# Mutations in a helical minibinder against translation initiation factor IF-1

The binder covered a surface of bacterial translation initiation factor IF-1 formed by strands and their adjoining loops, where hydrophobic side chains lay among charged ones. All structures and outcomes described here are predictions from a structural model and have not been verified by measurement.

Target sequence: MVKEKNDAIELIGRVMKCLPNTKFLVEIRDTNKPEEKFTVECYLSGKMRVHYIKIIVGDVVTVEMSPYDLSKGRIIYRHNKNLEEVLKEREQGTQEQK

Starting binder sequence: HEEEEEEERKRREIEALIRALRRRQKEIRREMREVRRAIKEAAKNGDGEEVEELIEELRSLKFMYRIIERFINKLRRRQ

Computed backbone of the complex, before any changes:
């Protein structure tokens, strides 16, 4: 049985602008092609809203995107590290252990 | 019976989603052609700032295309 949230992918980006109604423009980046980037409008996950996580311009975040709606992303985590550190850790931490 | 019908429905849903994602990729290829044409026109007009903005848009479309390919590959692994 395939779970629907396993269909989503997680991307790393930086918050470029805070918008009304707790929305954010996030610039998604790729370590392998640094000149390629795209911006997606994001909202906070329910878990982050319940825990009162504050997001400001410049924050590095993990964004979840679903194949069912490519026009928006869901911020699920705020990192305390710069973009490059987060991308490096993501490549090493989750795949090496398996 | 019930388990088999559920599995078949999910397989059909995944296949339909993949088709929708490939339609989006087709749209992105179309958009890239339009942007490339706009780059040529802007260059002809000597508008270097517009050329740079359009190149950035092209790079963004290429990235989204690859993101969609990742979705498709992930979905196919579940079949």
């Amino acid at each position: 049985m395939v779970k629907e949230k396993n269909d989503a992918i997680e991307l790393i980006g930086r918050v470029m602008k805070c918008l009304p109604n707790t929305k954010f423009l996030v610039e998604i980046r790729d370590t392998n092609k640094p000149e390629e980037k795209f911006t997606v409008e994001c909202y906070l996950s329910g878990k982050m809203r319940v825990h009162y996580i504050k997001i400001i311009v410049g924050d590095v975040v993990t964004v979840e995107m679903s194949p069912y709606d490519l026009s928006k992303g869901r911020i699920i985590y705020r990192h305390n590290k710069n973009l490059e550190e987060v991308l490096k850790e993501r490549e090493q931490g989750t795949q090496e252990q398996k | 019976h019930e388990e088999e019908e559920e599995e078949e429905r999910k397989r059909r849903e995944i296949e339909a989603l993949i088709r929708a994602l490939r339609r989006r990729q087709k749209e992105i290829r179309r958009e890239m052609r339009e942007v490339r044409r706009a780059i040529k026109e802007a260059a002809k007009n000597g508008d270097g700032e517009e050329v740079e903005e359009l190149i950035e848009e092209l790079r963004s479309l290429k990235f989204m295309y690859r993101i969609i390919e990742r979705f498709i590959n992930k979905l196919r692994r579940r079949q």

The 79-residue binder met the target mainly through its second helix, which ran from target E35 and E36, across F38 and I9, to D7. Its first helix touched target P67 and Y68. Each round mutated the best design so far, called the template, and was compared with it.

## Round 1: K62L and R66K

Binder K62 grazed target E36, while R66 formed salt bridges with target D30 and E36 and lay against the like-charged K33. With K62L and R66K, predicted engagement with the target was impaired, and the starting design remained the template.

L62 made no lasting contact. K66 kept the bridge to E36 but lost D30, which paired with binder R70 instead. Lysine may have spanned the two carboxylates less well than arginine's broad guanidinium group, although K62L could also have contributed.

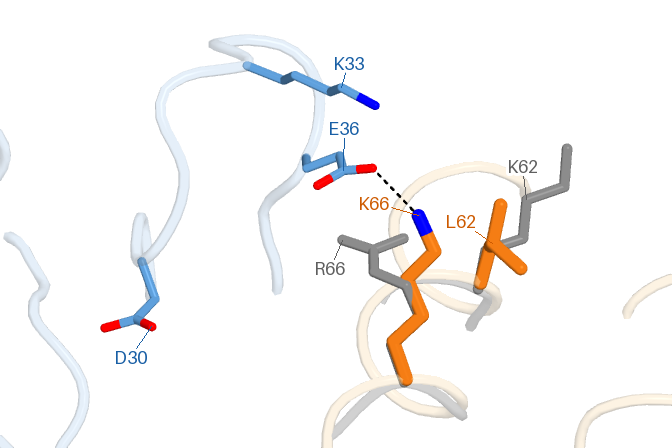
R66K and K62L near target D30, K33 and E36, with old side chains in gray, new ones in orange and target residues in blue. Only one of the repeated predictions is pictured each time, with dashes for its possible hydrogen bonds; only those that persist from model to model count as bonds in the text.

## Round 2: R59G

Binder R59, in the second helix, rested against target E35 and E36. When R59G was modeled, it appeared to enhance binding, and the variant became the template.

G59 only brushed E36, and binder K62 now packed against that residue, while binder I67 lost contact with target I9 and L11. These contacts did not readily explain the gain. Removing a long side chain may have let the helix settle more comfortably against the acidic loop.

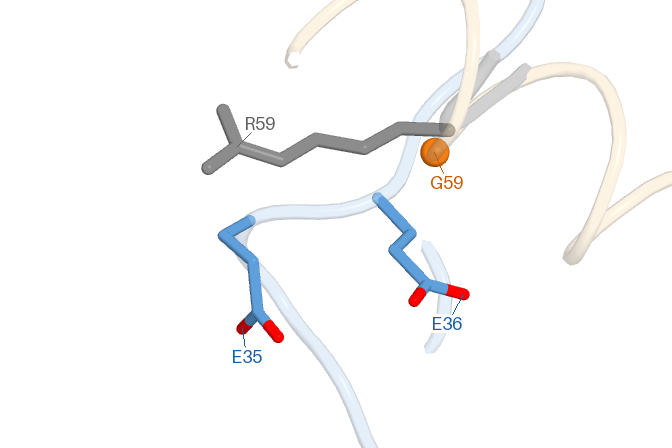
R59G beside target E35 and E36.

## Round 3: R66K

Binder R66 still bridged target D30 and E36, close to K33. For the R66K variant, predicted affinity declined, so the template kept its arginine.

K66 retained the bridge to E36 and the proximity to K33. Binder R70 again picked up D30, and K62 no longer packed on target E36. Lysine alone was therefore unfavorable in this template, probably because arginine had been serving both acidic partners.

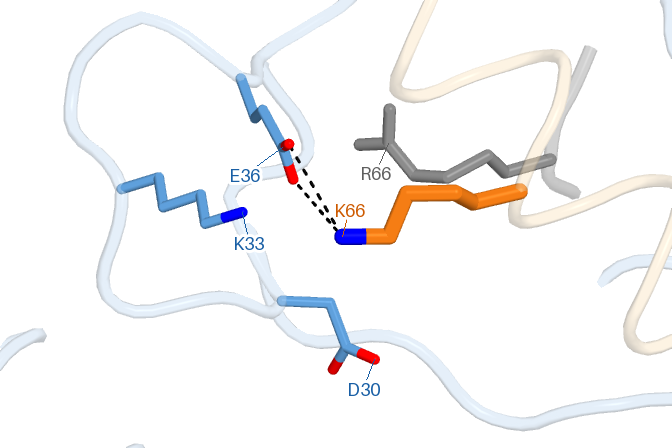
R66K among target D30, K33 and E36.

## Round 4: R70N and F71V

Binder R70 lightly touched target I9, E10 and L11, and F71 filled a patch formed by target A8, I9, M65, S66, P67 and L70. The R70N and F71V mutations severely compromised predicted affinity and were discarded.

N70 merely grazed I9, and V71 reached only I9 and P67. The short, branched valine probably left much of this largely hydrophobic patch uncovered, but its effect could not be separated from the loss of the arginine.

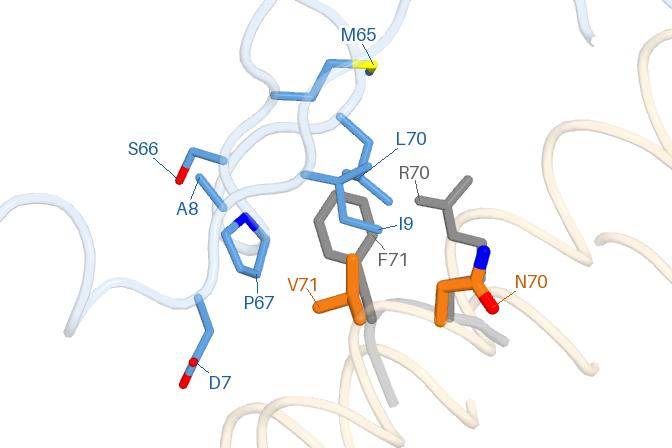
F71V and R70N with target D7, A8, I9, M65, S66, P67 and L70.

## Round 5: E13D, L21I and I67E

In the binder's first helix, E13 hydrogen-bonded to the backbone of target V2, and L21 lay at the edge of target P67 and L70. In the second, I67 packed against target F38. Once the binder took on E13D, L21I and I67E, its predicted engagement was greatly impaired, and the template stood.

The model could not place this variant reliably. A plausible cause was I67E, which would press a carboxylate against a hydrophobic surface, though the other two mutations could not be excluded.

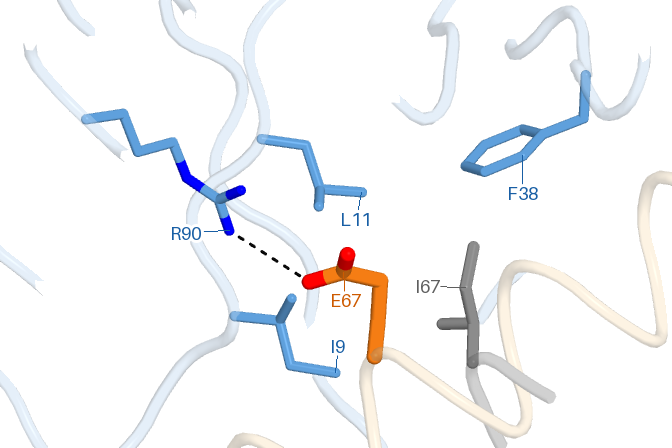
I67E with target I9, L11, F38 and R90.

## Round 6: F63L, I67V and F71M

Binder F63 lay on target I28, R29, D30, K37 and F38, I67 on target F38, and F71 on the patch around target M65 and P67. Modeled together, F63L, I67V and F71M appeared to enhance binding, and all three entered the template.

L63 exchanged the contact with D30 for one with E36, V67 reached target I9 and L11 as well as F38, and M71 held the whole patch except A8. Binder L75 gained target P67, and the salt bridge to D30 passed from binder R66 to R70. Slimmer side chains that were still hydrophobic may have seated the helix more closely, but no single mutation could be credited.

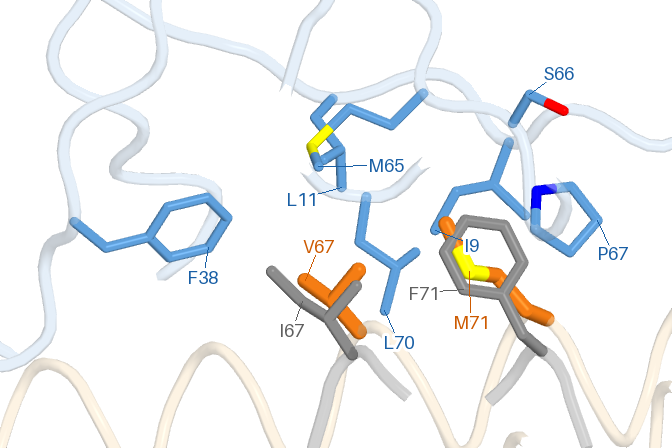
F71M and I67V with target I9, L11, F38, M65, S66, P67 and L70.

## Round 7: K62R, R70F and M71E

Binder K62 grazed target E36, and M71 occupied its hydrophobic patch. Binder R70 packed on target I9, hydrogen-bonded to the backbone of target E10 and bridged D30, with the like-charged R90 nearby. For the K62R, R70F and M71E variant, predicted affinity fell sharply, and none was retained.

No dependable binding pose emerged. Phenylalanine could not reproduce the arginine's polar bonds, and glutamate would bring a charge into the hydrophobic patch, so either might have disrupted the interface.

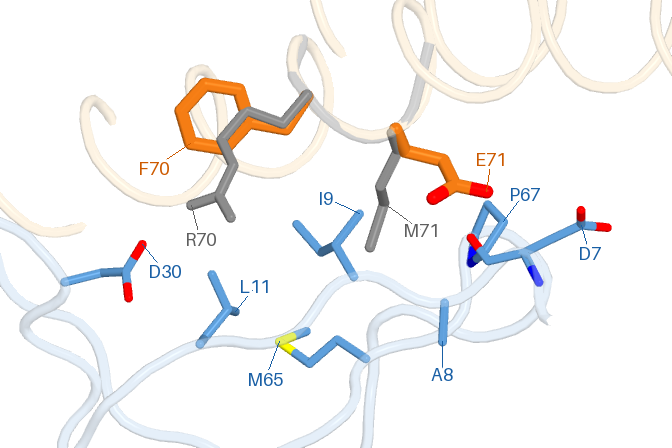
R70F and M71E, laid onto the earlier design's pose, with target D7, A8, I9, L11, D30, M65 and P67.

## Round 8: E56A, S60A and M71H

Binder E56 and S60 both skimmed target E35 and K37, with S60 also near F38, while M71 lay on target I9, M65, S66, P67 and L70. The E56A, S60A and M71H mutations compromised predicted affinity, leaving the template unchanged.

The pose shifted. A56 had no stable contact, A60 packed on F38, and H71 kept only I9 and P67. Binder M64 gained target L70, but binder L17, V67 and I68 lost target P67, F38 and L70, respectively. The rigid, polar imidazole may have fitted the patch less well than methionine, although it was not tested alone.

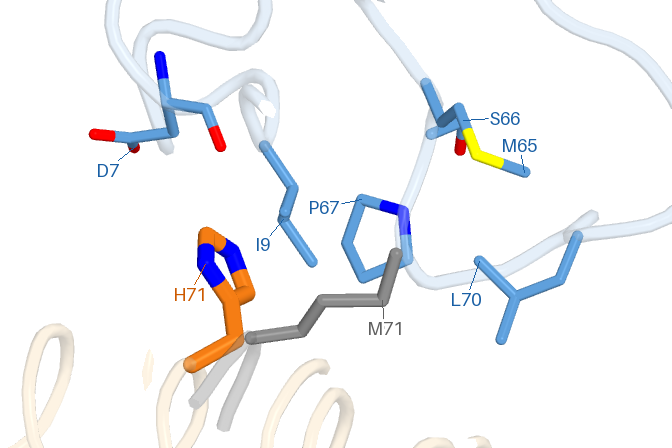
M71H with target D7, I9, M65, S66, P67 and L70.

## Round 9: L17I, L21I and L63M

Binder L17 rested on target P67 and Y68, L21 on target L70, and L63 on target I28, R29, E36, K37 and F38. With L17I, L21I and L63M, engagement was predicted to be impaired, and the three leucines stayed.

Each new residue kept the old contacts, with I17 adding target M1, I21 adding P67 and M63 adding D30. Binder R24 also reached target L70. The contacts thus did not explain the decline, though isoleucine's lower helix propensity may have played a part.

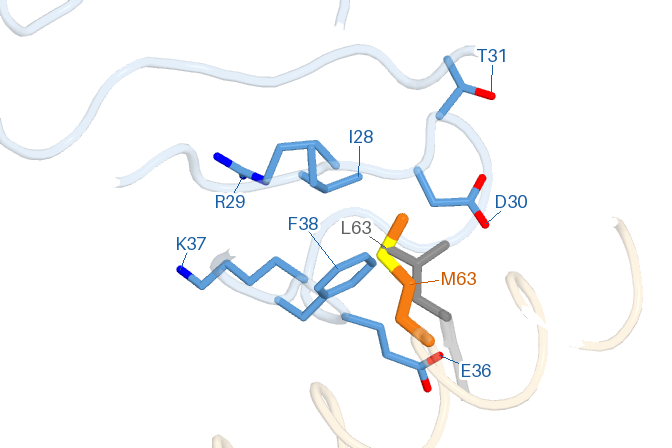
L63M with target I28, R29, D30, T31, E36, K37 and F38.

## Round 10: K10E and R66K

Binder K10, in the first helix, made marginal contact with target V2, and R66 formed a salt bridge with target E36. In the model, K10E with R66K appeared to enhance binding, and the pair was carried forward.

Binder E10 had no steady partner, and K66 kept the bridge to E36 while lying near target K33. Unlike in rounds 1 and 3, binder R70 already held target D30, so lysine had no second bridge to give up. That may have removed its cost, but the contacts did not explain the gain, which could have come from either mutation.

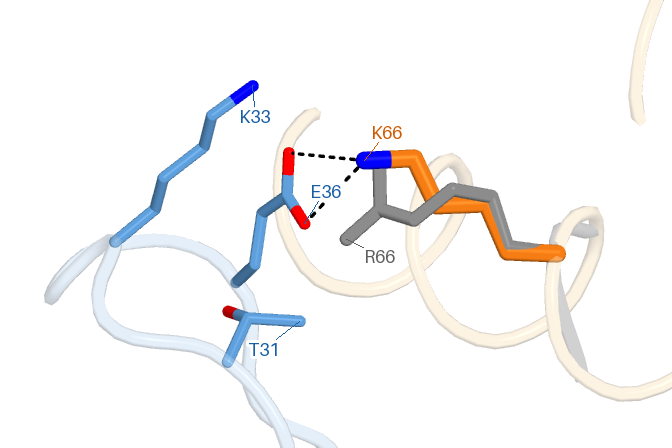
R66K with target T31, K33 and E36.

## Round 11: K26A and E52R

Neither binder K26, in the first helix, nor E52, in the second, had a steady contact with the target. For the K26A and E52R variant, predicted affinity held about steady, and the template was kept.

A26 and R52 likewise stayed clear of the target, which probably explained why these changes in charge mattered so little.

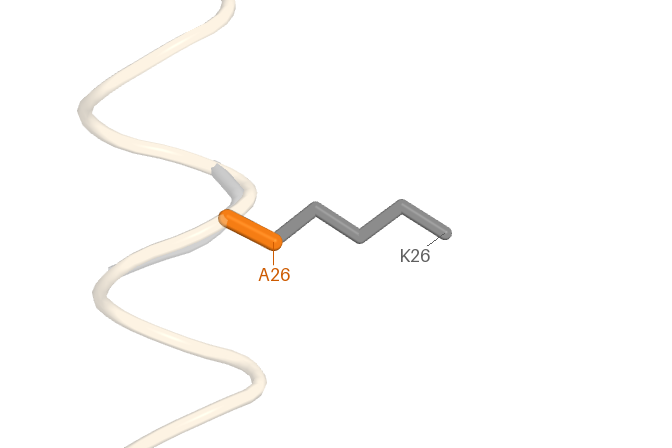
K26A, with no target residue close enough to be drawn.

## Round 12: E56F

Binder E56 sat at the rim of the interface, just touching target E35 and K37. The E56F mutation left predicted affinity essentially intact and was not adopted.

F56 packed against target P34, E35 and K37, and binder E10 gained packing and a salt bridge with target K5. The added contacts brought no evident benefit, perhaps because a ring on this charged rim buried little hydrophobic surface.

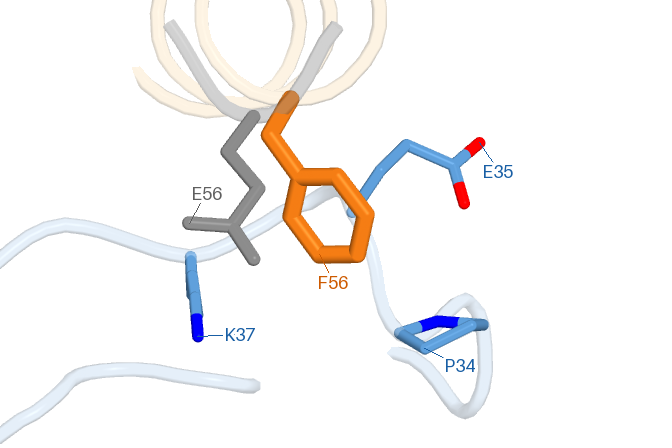
E56F beside target P34, E35 and K37.

## Round 13: G59K

Binder G59 lay in light contact with target E35, E36 and K37. When the binder took on G59K, its predicted engagement was impaired, so glycine remained.

K59 packed against E35 and E36, as arginine had, without forming a salt bridge. Binder L63 and K66 gained contact with target D30, while R78 lost its packing on target D7. Together with round 2, this suggested that a long side chain here hindered the fit even when its charge complemented the loop.

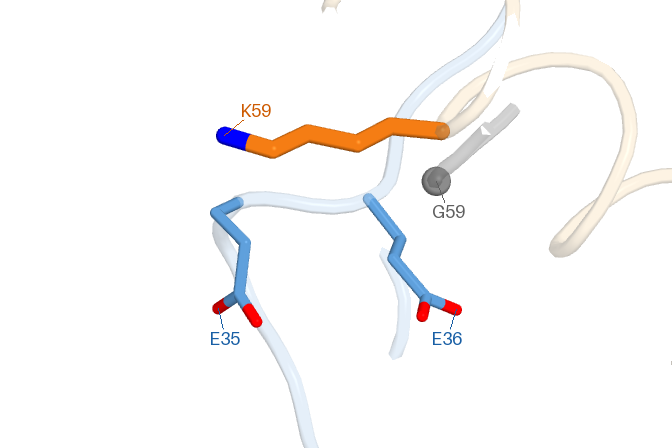
G59K beside target E35 and E36.

## Round 14: L21N, K26A and E56F

Binder L21 now only grazed target P67 and L70, K26 had no steady contact, and E56 skimmed target E35 and K37. Modeling L21N, K26A and E56F appeared to leave binding largely unaffected, and the template was retained.

N21 kept the same faint contacts, A26 made none, and F56 again lay on target P34, E35 and K37. All three positions were probably too peripheral to matter much.

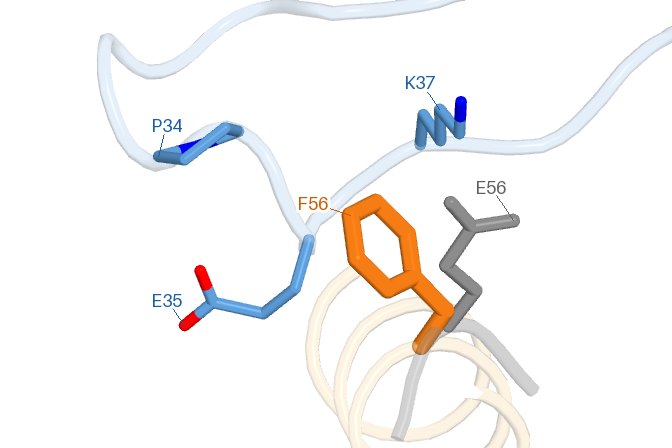
E56F with target P34, E35 and K37.

## Round 15: G59N, M71W and R78L

Binder G59 bordered target E35, E36 and K37, and M71 filled the patch around target M65. Near the binder's C terminus, R78 packed on target K5 and D7 and formed a salt bridge with D7. For the G59N, M71W and R78L variant, predicted affinity dropped steeply, and it was set aside.

N59 pressed on E35 and E36, and L78 lost steady contact with the target. W71 kept methionine's contacts and added a hydrogen bond to the backbone of D7. Among other shifts, binder V67 lost target I9, K74 lost D7, and S60 lost its hydrogen bond to the backbone of K37. The missing salt bridge, the bulky indole and a side chain at position 59 could each have contributed.

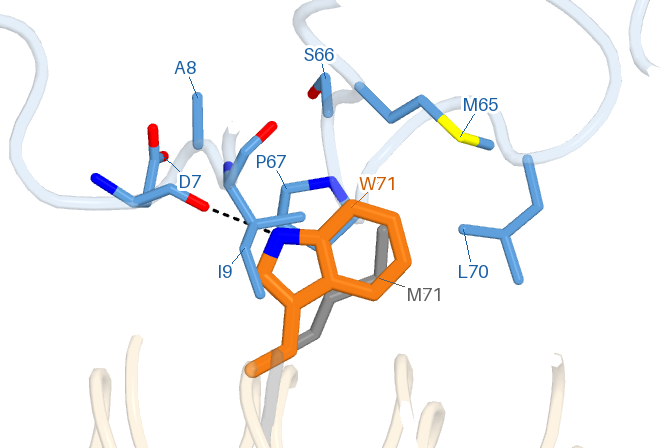
M71W with target D7, A8, I9, M65, S66, P67 and L70.

## Round 16: L17Y, S60E and R70N

Binder L17 lay on target P67 and Y68, and S60 hydrogen-bonded to the backbone of target K37. Binder R70 engaged target I9, the backbone of E10, and D30. The L17Y, S60E and R70N mutations heavily compromised predicted affinity and were not kept.

The variant had no reliably modeled pose. Asparagine was uncharged and probably too short to replace R70, while glutamate at 60 would lie near the acidic loop and tyrosine at 17 might crowd its site. Their separate effects were unresolved.

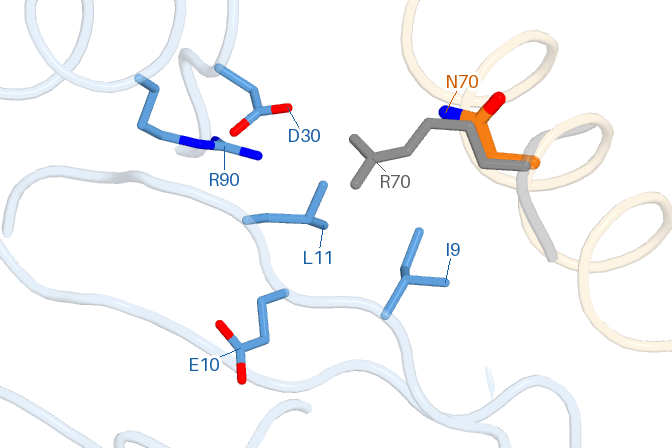
R70N, laid onto the earlier design's pose, with target I9, E10, L11, D30 and R90.

## Round 17: E50R, E52R and S60A

Binder E50 and E52, in the second helix, had no steady target contacts, and S60 hydrogen-bonded to the backbone of target K37. With E50R, E52R and S60A, predicted engagement was enhanced, and the variant became the template.

Neither arginine made a steady contact, while A60 traded the hydrogen bond for packing on target F38. A small, helix-favoring side chain may have suited that ring, and the added positive charge may have complemented the acidic loop from a distance. Neither explanation was isolated: S60A had also appeared in the weaker variant of round 8, and E52R in the neutral one of round 11.

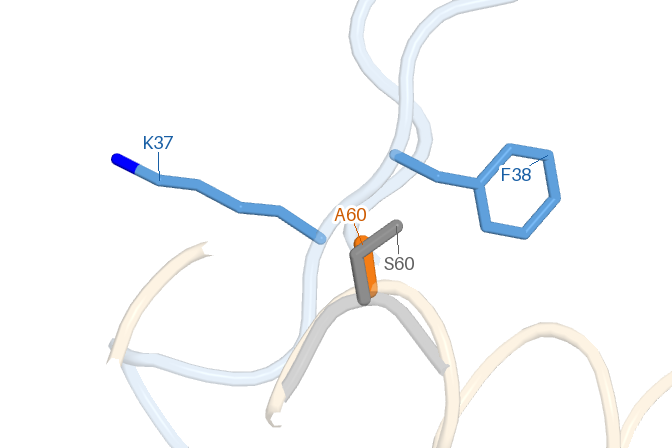
S60A beside target K37 and F38.

## The final design and what the target favors

The round 17 variant was the best overall, with a confidently modeled interface and far better predicted binding than the start. It carried K10E, E50R, E52R, R59G, S60A, F63L, R66K, I67V and F71M.

Final binder sequence: HEEEEEEERERREIEALIRALRRRQKEIRREMREVRRAIKEAAKNGDGERVRELIEELGALKLMYKVIERMINKLRRRQ

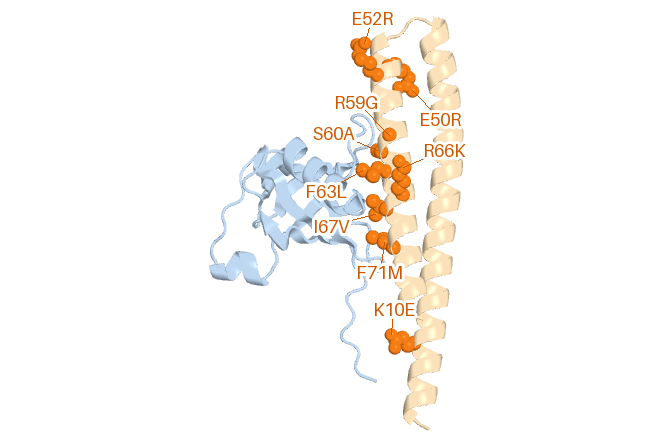
The final complex, with the target in pale blue, the binder in pale orange and side chains that differ from the start as orange spheres.

The predictions favored a hydrophobic helix face of moderate bulk. Binder A60, L63, M64 and V67 covered target F38, with L63 extending to I28 and V67 to I9 and L11. M71 filled the patch between target I9, M65, P67 and L70, flanked by binder L17, I68 and L75. Variants with valine, histidine, glutamate or tryptophan at 71, or glutamate at 67, all fared worse, though always alongside other mutations.

Around this core, the predictions favored long basic side chains facing acidic target residues: binder R70 for D30, R78 for D7 and K66 for E36, with K74 bonding to the backbone of target N6 and A8. Lysine at 66 was favorable only in a template where R70 already held D30, and then together with K10E. Every variant that replaced R70 or R78 was predicted to bind far worse, again in combination with other changes. Position 59 did best as glycine, and long side chains there were disfavored, while extra packing at the rim, as at position 56, brought no predicted gain.